Side-chain changes in a minibinder against a bacterial oxidoreductase domain

The target is a bacterial protein containing an oxidoreductase molybdopterin-binding domain.

Target sequence: MQQRLEIAGRVVQPRTFDFAALTQLSGQVEDIGHLVPGRQGGGVRLITLLAAVQPEPDAAYLTVESADGSFSASVPLAAVVPSGVVLYRLGADPLPTQLGGPFRFLITDAQTCATGGVDLCANVKFVGRLLVSDAPGRDTRPLRP

The starting binder is a helical miniprotein of 83 residues: GEEEEEEMMKMIMKILRIIIKILRIIIRILRELIRKNNSEELADIYQYLLLIYWKLRHALRRVEDEYRRRQRQRQRQEQGENQ

Backbone model:
Amino acid sequence: MQQRLEIAGRVVQPRTFDFAALTQLSGQVEDIGHLVPGRQGGGVRLITLLAAVQPEPDAAYLTVESADGSFSASVPLAAVVPSGVVLYRLGADPLPTQLGGPFRFLITDAQTCATGGVDLCANVKFVGRLLVSDAPGRDTRPLRP
Amino acid sequence: GEEEEEEMMKMIMKILRIIIKILRIIIRILRELIRKNNSEELADIYQYLLLIYWKLRHALRRVEDEYRRRQRQRQRQEQGENQ
């Protein structure tokens, strides 16, 4: 199994991150349980990941895709960036499959979910790809209202 | 009344567009500075400004959408069934 996270689209420098590359980023969230009680694992803030790939000025949406391409959620960047986190580890080890690994996207602030029009607690397990775009991307979720 | 609110919305949109334009310039400059000599302080500032930039663009879109909604409603009322 390849454990790589791809970030692409409306960005200057698209990248693929493995575990080692993710650990080198600032913006680490050592224990997600401090932000979301009951959740396990560690990760990196979405804003840190996005800054690393240098989004284009017209970037407005983020599409979070599962590794097998079967699921995607497209959300406004403004709604998810303040509290978005990508979990990728449990302690010093990669995030296990039973916790949604190798990569799991979540939003830590319930108020952001409510105000941003994003389905509450949008959680995407088994993430493989983050796509940045200027318009809504592919969304396989049911109609939101 | 409603005309005064819509004029305020137009003023807010104009101000936001100016601020967003200035932020785009600042963000571009920061990207170049980070490319030449990256530091944690510059990276933190860049991330913070990106967050503000996206929040302001979202706010502008909300005001623009509401303004357009009110214009459509006024046009319908003016073209209504009154004869």

The site combines a largely nonpolar surface (target I47, L50, A51 and P76 to P82) with a loop running from target Q54 to A59. The binder meets it mainly through helix 2. All structures and outcomes here are computational predictions, untested by experiment. Each step alters the best design so far, called the incumbent.

1. W54Y+H58L merits attention because it greatly improves predicted binding. Both changes lie on helix 2. Binder W54 spans target I47, L50, P55, L77, A78 and V81 and hydrogen-bonds to the target A59 backbone; tyrosine keeps only L77, A78 and V81. Binder L58 retains the histidine's contact with target A78 and adds A79. Leucine plausibly suits these alanines, and the smaller ring may let helix 2 settle, since binder Y46, L50 and L51 gain contacts. Neither change can be credited alone, and both are carried forward.

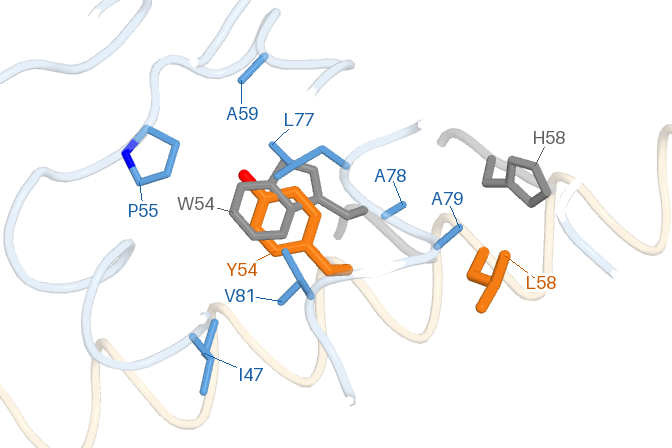
W54Y+H58L, with old side chains in gray, new ones in orange, and target residues including L77, A78, A79 and V81 in blue. Only one of the repeated predictions is pictured each time, with dashes for its possible hydrogen bonds; a bond that most other predictions lack is treated as absent in the text.

2. In mutant D44E+Y54R, predicted binding is sharply diminished. Binder D44, on helix 2, has no lasting target contact, whereas Y54 rests on target L77, A78 and V81. The variant cannot be placed with confidence. A charge on this nonpolar patch is the likelier cause, and the incumbent stays.

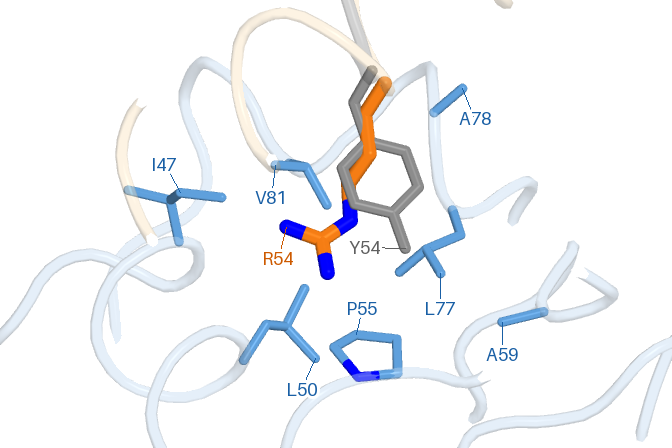
Y54R, laid onto the earlier design's pose, with target L77, A78 and V81.

3. L50I+R61K gives a binder modelled as much looser than the incumbent. On helix 2, binder L50 touches target I47, A51 and P55, but isoleucine reaches only I47. Lysine loses the contact of binder R61 with target P76. Isoleucine branches nearer the backbone than leucine, which may limit its reach. Both changes are discarded.

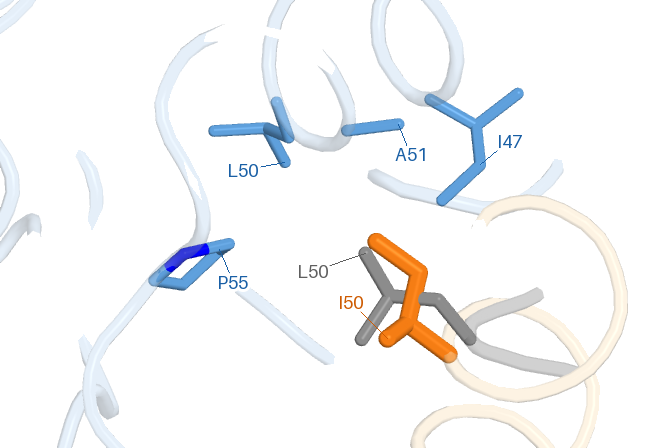
L50I beside target I47, L50, A51 and P55.

4. The computed consequence of Y46H+R61Q for complex formation is a large loss. Binder Y46, on helix 2, lies against target A51 and Q54; histidine keeps only A51. Glutamine at 61 leaves target P76, and binder L50 slips off target P55. Both replacements are shorter and may cover the surface less well. The incumbent is unchanged.

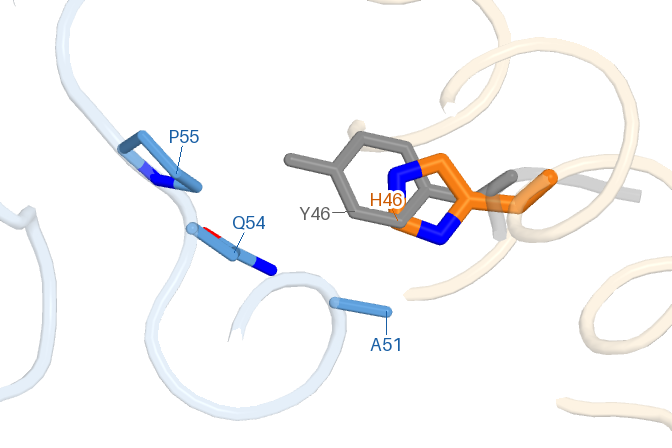
Y46H beside target A51, Q54 and P55.

5. The I27L+Q47E variant is predicted to bind more strongly than the incumbent. Binder position 27, on helix 1, has no steady target contact with either residue. On helix 2, glutamate repeats the glutamine's hydrogen bond to target T48 and its packing against T48 and A51, while binder L50 newly meets target L50. A carboxylate may accept the threonine's hydrogen bond better, but the contacts explain little. Both changes are adopted.

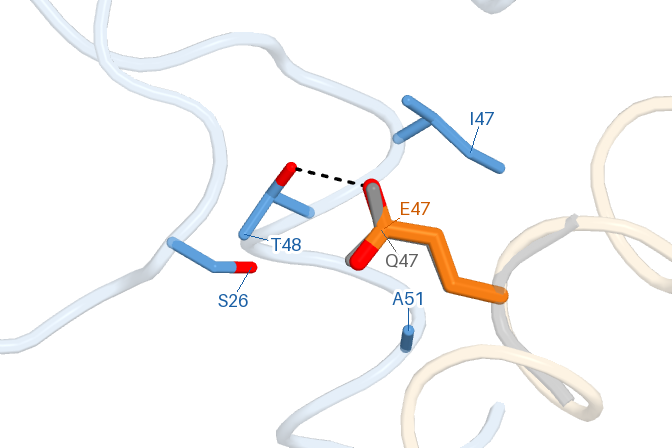
Q47E beside target I47, T48 and A51.

6. Y46I+Y54M merits attention because it severely impairs predicted binding. It removes the binder rings lying on target A51 and Q54 and on target L77, A78 and V81, and no reliable complex emerges. Both replacements are hydrophobic, which suggests that shape matters as well at one or both positions. Neither is kept.

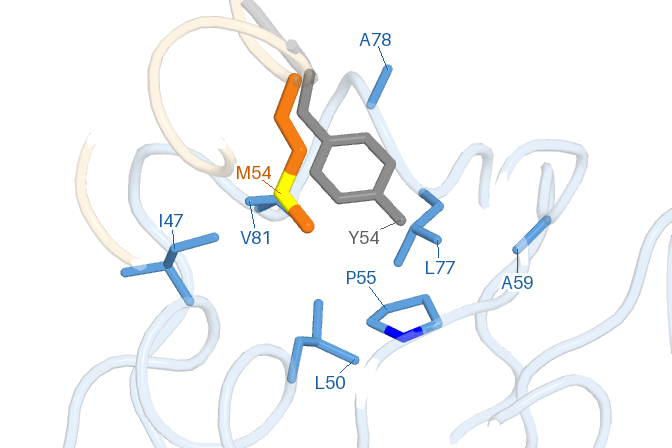
Y54M, laid onto the earlier design's pose, with target L77, A78 and V81.

7. In mutant E47F+L50R, modelled binding falls steeply. Phenylalanine cannot make the hydrogen bond from binder E47 to target T48, and arginine brings a charge to where binder L50 sits among target I47, L50, A51 and P55. Either could explain why no dependable binding mode is found. The incumbent stands.

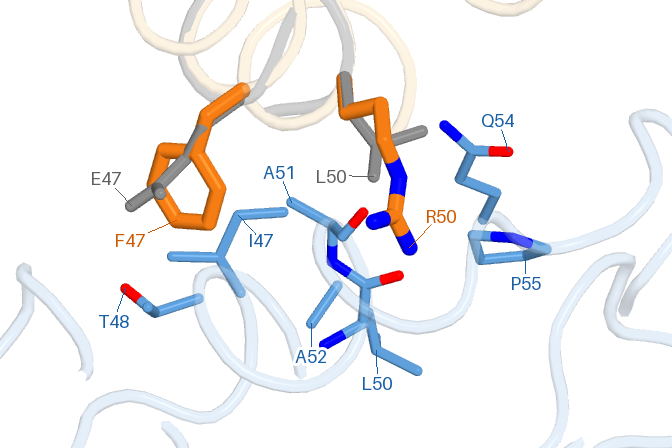
E47F+L50R, laid onto the earlier design's pose, with target I47, T48, L50 and A51.

8. R31M+R61M gives a binder expected to be tighter than the incumbent. On helix 1, methionine at 31 gives up the arginine's contact with target V12 and hydrogen bond to the P55 backbone, keeps Q54 and gains P57. Binder M61 holds target P76 and adds A79, a nonpolar pair that should suit it. Binder R28 and Y53 now lie against target P57, and R28 forms a salt bridge with target D58. These gains apparently outweigh small packing losses at binder L50, Y54 and L58. The pair joins the incumbent.

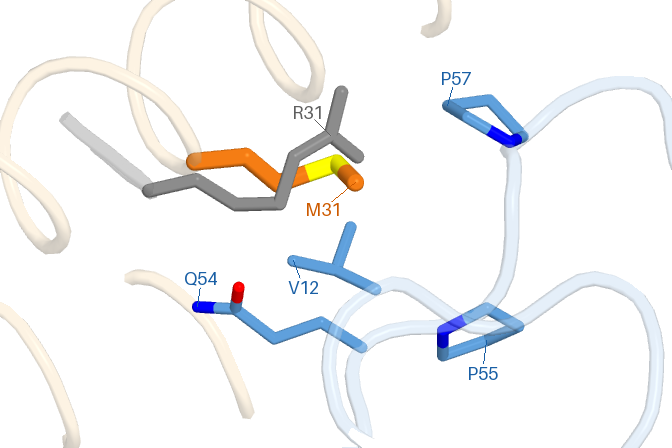
R31M beside target V12, Q54, P55 and P57.

9. For L27A+K55R, the computed effect on complex formation is a large loss. Binder L27 only grazes target P57, and alanine makes no steady contact; on helix 2, arginine meets target P82 just as binder K55 does. However, binder R28 loses its salt bridge, M31 leaves target P57, and Y53 loses its hydrogen bond to that proline's backbone. Leucine may support these neighbours indirectly. The variant is dropped.

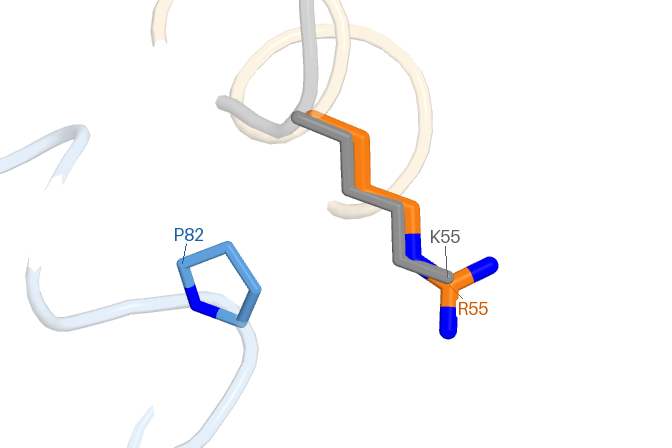
K55R beside target P82.

10. The Y46V+L58P variant is predicted to bind far less strongly than the incumbent, and its placement is uncertain. Valine is much shorter than the tyrosine that spans target A51 and Q54. Proline replaces the leucine on target A78 and, lacking a backbone NH, probably disturbs helix 2. Neither change is retained.

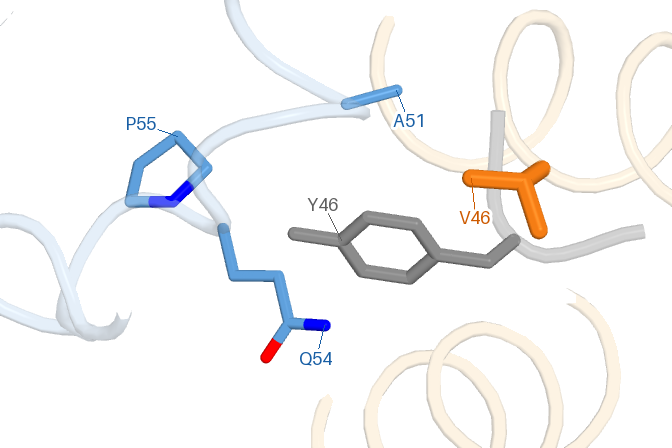
Y46V beside target A51, Q54 and P55.

11. Y54Q+R62K merits attention because it greatly weakens predicted binding. In the incumbent, Y54 contacts target I47, L77, V81 and P82, while R62, further along helix 2, forms a salt bridge with target D109 and a hydrogen bond with target T112. The variant yields no trustworthy pose. Lysine preserves the charge, so the polar glutamine on a nonpolar patch is the stronger suspect. The incumbent remains.

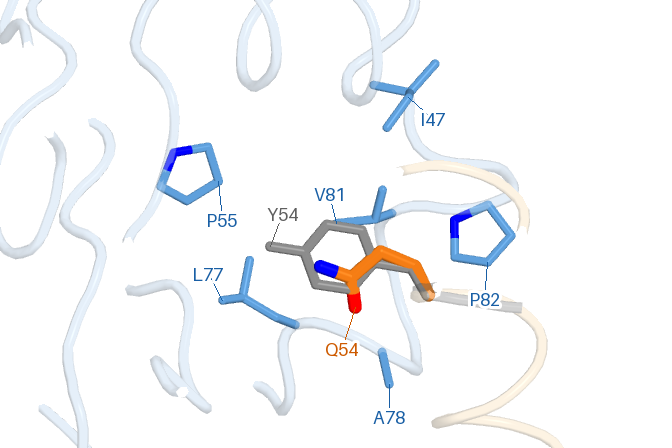
Y54Q, laid onto the earlier design's pose, with target I47, L77, V81 and P82.

12. In mutant Y46N+R62S, expected binding is much reduced. Asparagine only brushes target A51 and misses Q54, while serine holds neither target D109 nor T112. Binder R28 also loses its salt bridge. The short side chains seem to loosen both ends of the helix 2 interface, and both are rejected.

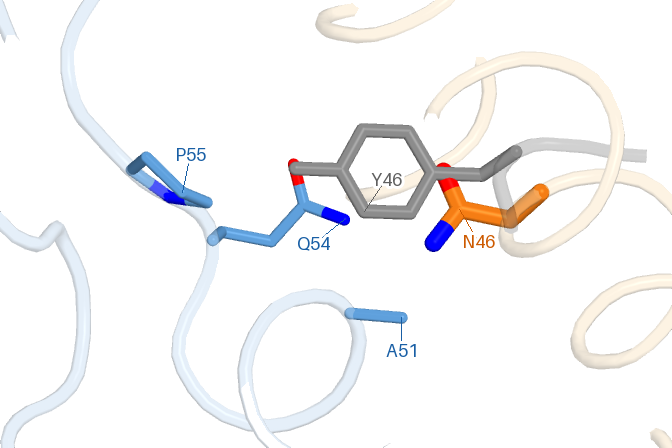
Y46N beside target A51, Q54 and P55.

13. L58M+M61F gives a binder modelled as looser than the incumbent. Binder M58 adds target A79 to A78, but F61 loses the methionine's contacts with target P76 and A79. On helix 1, R24 and R28 leave target P57 and the salt bridge to target D58 breaks. The rigid ring may fit less well than a long, flexible chain. The pair is set aside.

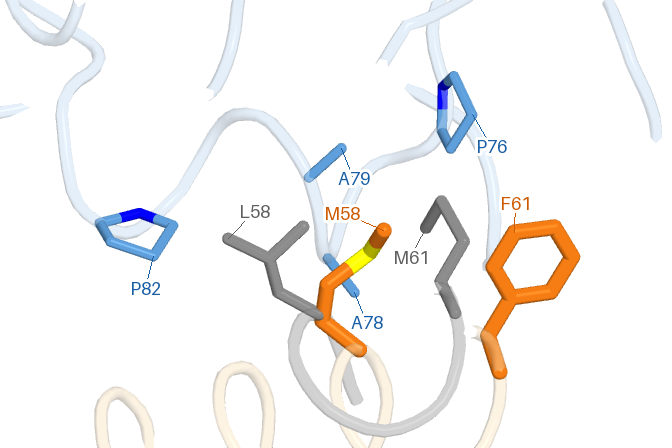
L58M+M61F beside target P76, A78, A79 and P82.

14. The predicted result of E47I+Y54F for complex formation is a loss. Isoleucine packs against target I47 and A51 but cannot hydrogen-bond to T48. Phenylalanine keeps target L77 and V81 and gains A78, but loses I47 and P82. Binder R24 and R28 again leave the target loop. Either the glutamate's bond or the tyrosine's hydroxyl could matter, and the incumbent keeps both.

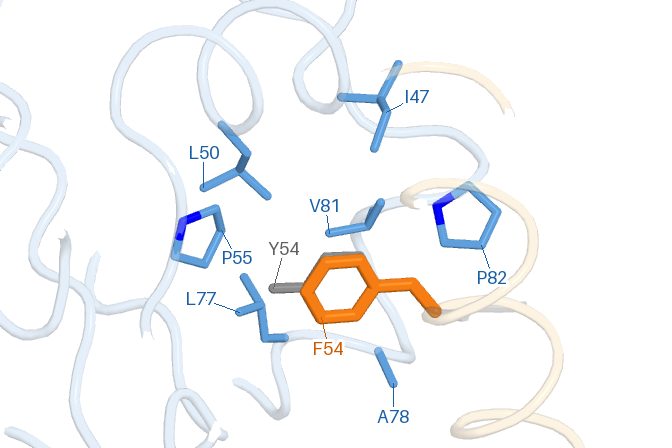
Y54F beside target I47, L77, A78, V81 and P82.

15. The Y53M+K55Y variant is computed to bind much less strongly than the incumbent. Binder Y53, on helix 2, lies against target P57 and hydrogen-bonds to its backbone; methionine does neither. Tyrosine at 55 preserves the contact with target P82. Binder R28 and M31 also leave target P57, although R24 gains a bond to its backbone. Y53 therefore appears to help secure this loop, and the variant is not taken forward.

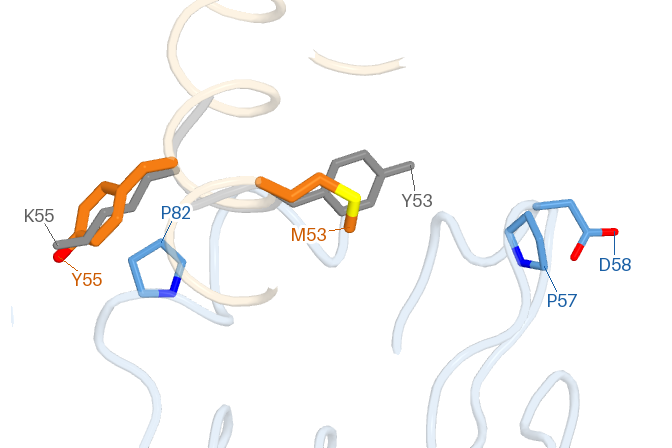
Y53M+K55Y beside target P57, D58 and P82.

16. M31G+L58F merits attention because it leaves predicted binding about the same. Glycine trades the methionine's packing on target Q54 and P57 for a backbone hydrogen bond to Q54, and binder F58 covers target A79 as well as A78. Binder R24 and R28 lose the loop, but R35 reaches target V12, Q13 and Q54, perhaps in compensation. The R28 salt bridge thus looks replaceable. The incumbent is retained.

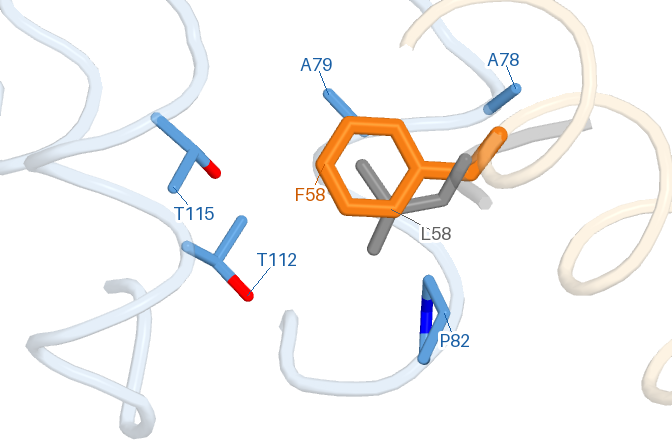
L58F beside target A78, A79, P82 and T112.

17. In mutant R24K+I45A, modelled binding is essentially preserved. On helix 1, lysine keeps the arginine's contact with target P57 and adds packing and a salt bridge with target D58. Binder position 45, on helix 2, has no steady contact before or after. The new ion pair brings no net benefit, possibly because R28 already engages that aspartate. The incumbent stays.

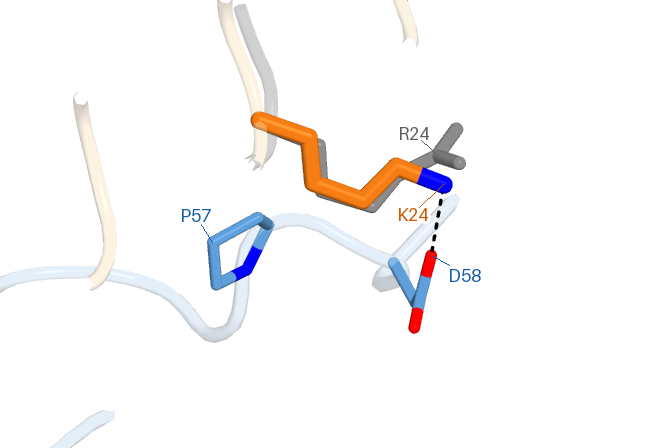
R24K beside target P57 and D58.

18. Y46N+Y54W gives a binder predicted to be far looser than the incumbent. Asparagine scarcely reaches target A51 and Q54. Tryptophan contacts target L77, A78 and V81 but lacks the tyrosine's contacts with I47 and P82, and binder R28 and M31 leave target P57. Y46N also features in the large loss of step 12, so tryptophan cannot be blamed alone. Neither change is kept.

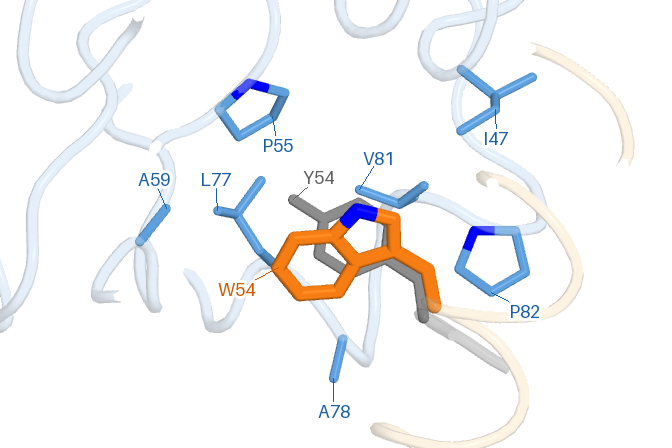
Y54W beside target I47, L77, A78, V81 and P82.

The best design is the incumbent from step 8, carrying I27L+R31M+Q47E+W54Y+H58L+R61M. It is predicted to bind far better than the starting design, with a confidently modelled interface.

Final sequence: GEEEEEEMMKMIMKILRIIIKILRIILRILMELIRKNNSEELADIYEYLLLIYYKLRLALMRVEDEYRRRQRQRQRQEQGENQ

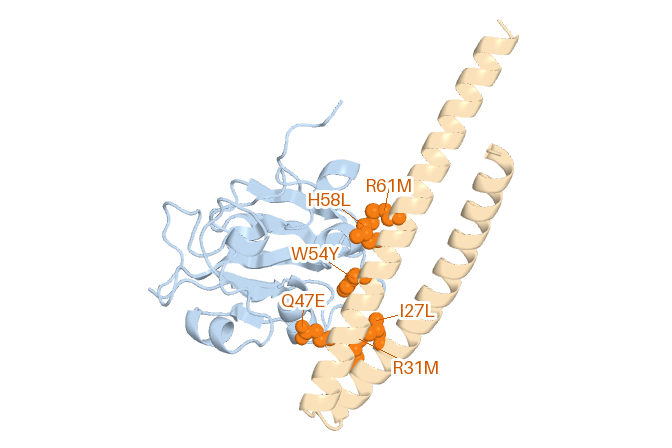
The whole final complex, with the target in pale blue, the binder in pale orange, and side chains that differ from the start as orange spheres.

Since every step pairs two changes, the preferences at single positions are inferences. The predictions favor a helix 2 face built on binder Y46 against target A51 and Q54, L50 against target I47, A51 and P55, and Y54 against target I47, L77, V81 and P82. Further along, they favor a hydrophobic residue at 58 on target A78, with leucine preferred and phenylalanine tolerated, and a flexible methionine at 61 on target P76 and A79.

Around this core, they favor polar groups with defined partners: binder E47 with target T48, Y53 with the target P57 backbone, and R62 with target D109 and T112. Binder R57 also bonds to the target loop backbone, though it is never varied. Helix 1 is more adaptable, accepting arginine or lysine at 24 and alternative contacts around 31.

The predictions argue against charge at binder 50 or 54, a nonaromatic residue at 54, smaller residues at 46, removal of the hydrogen-bonding groups at 47, 53 or 62, and proline within helix 2.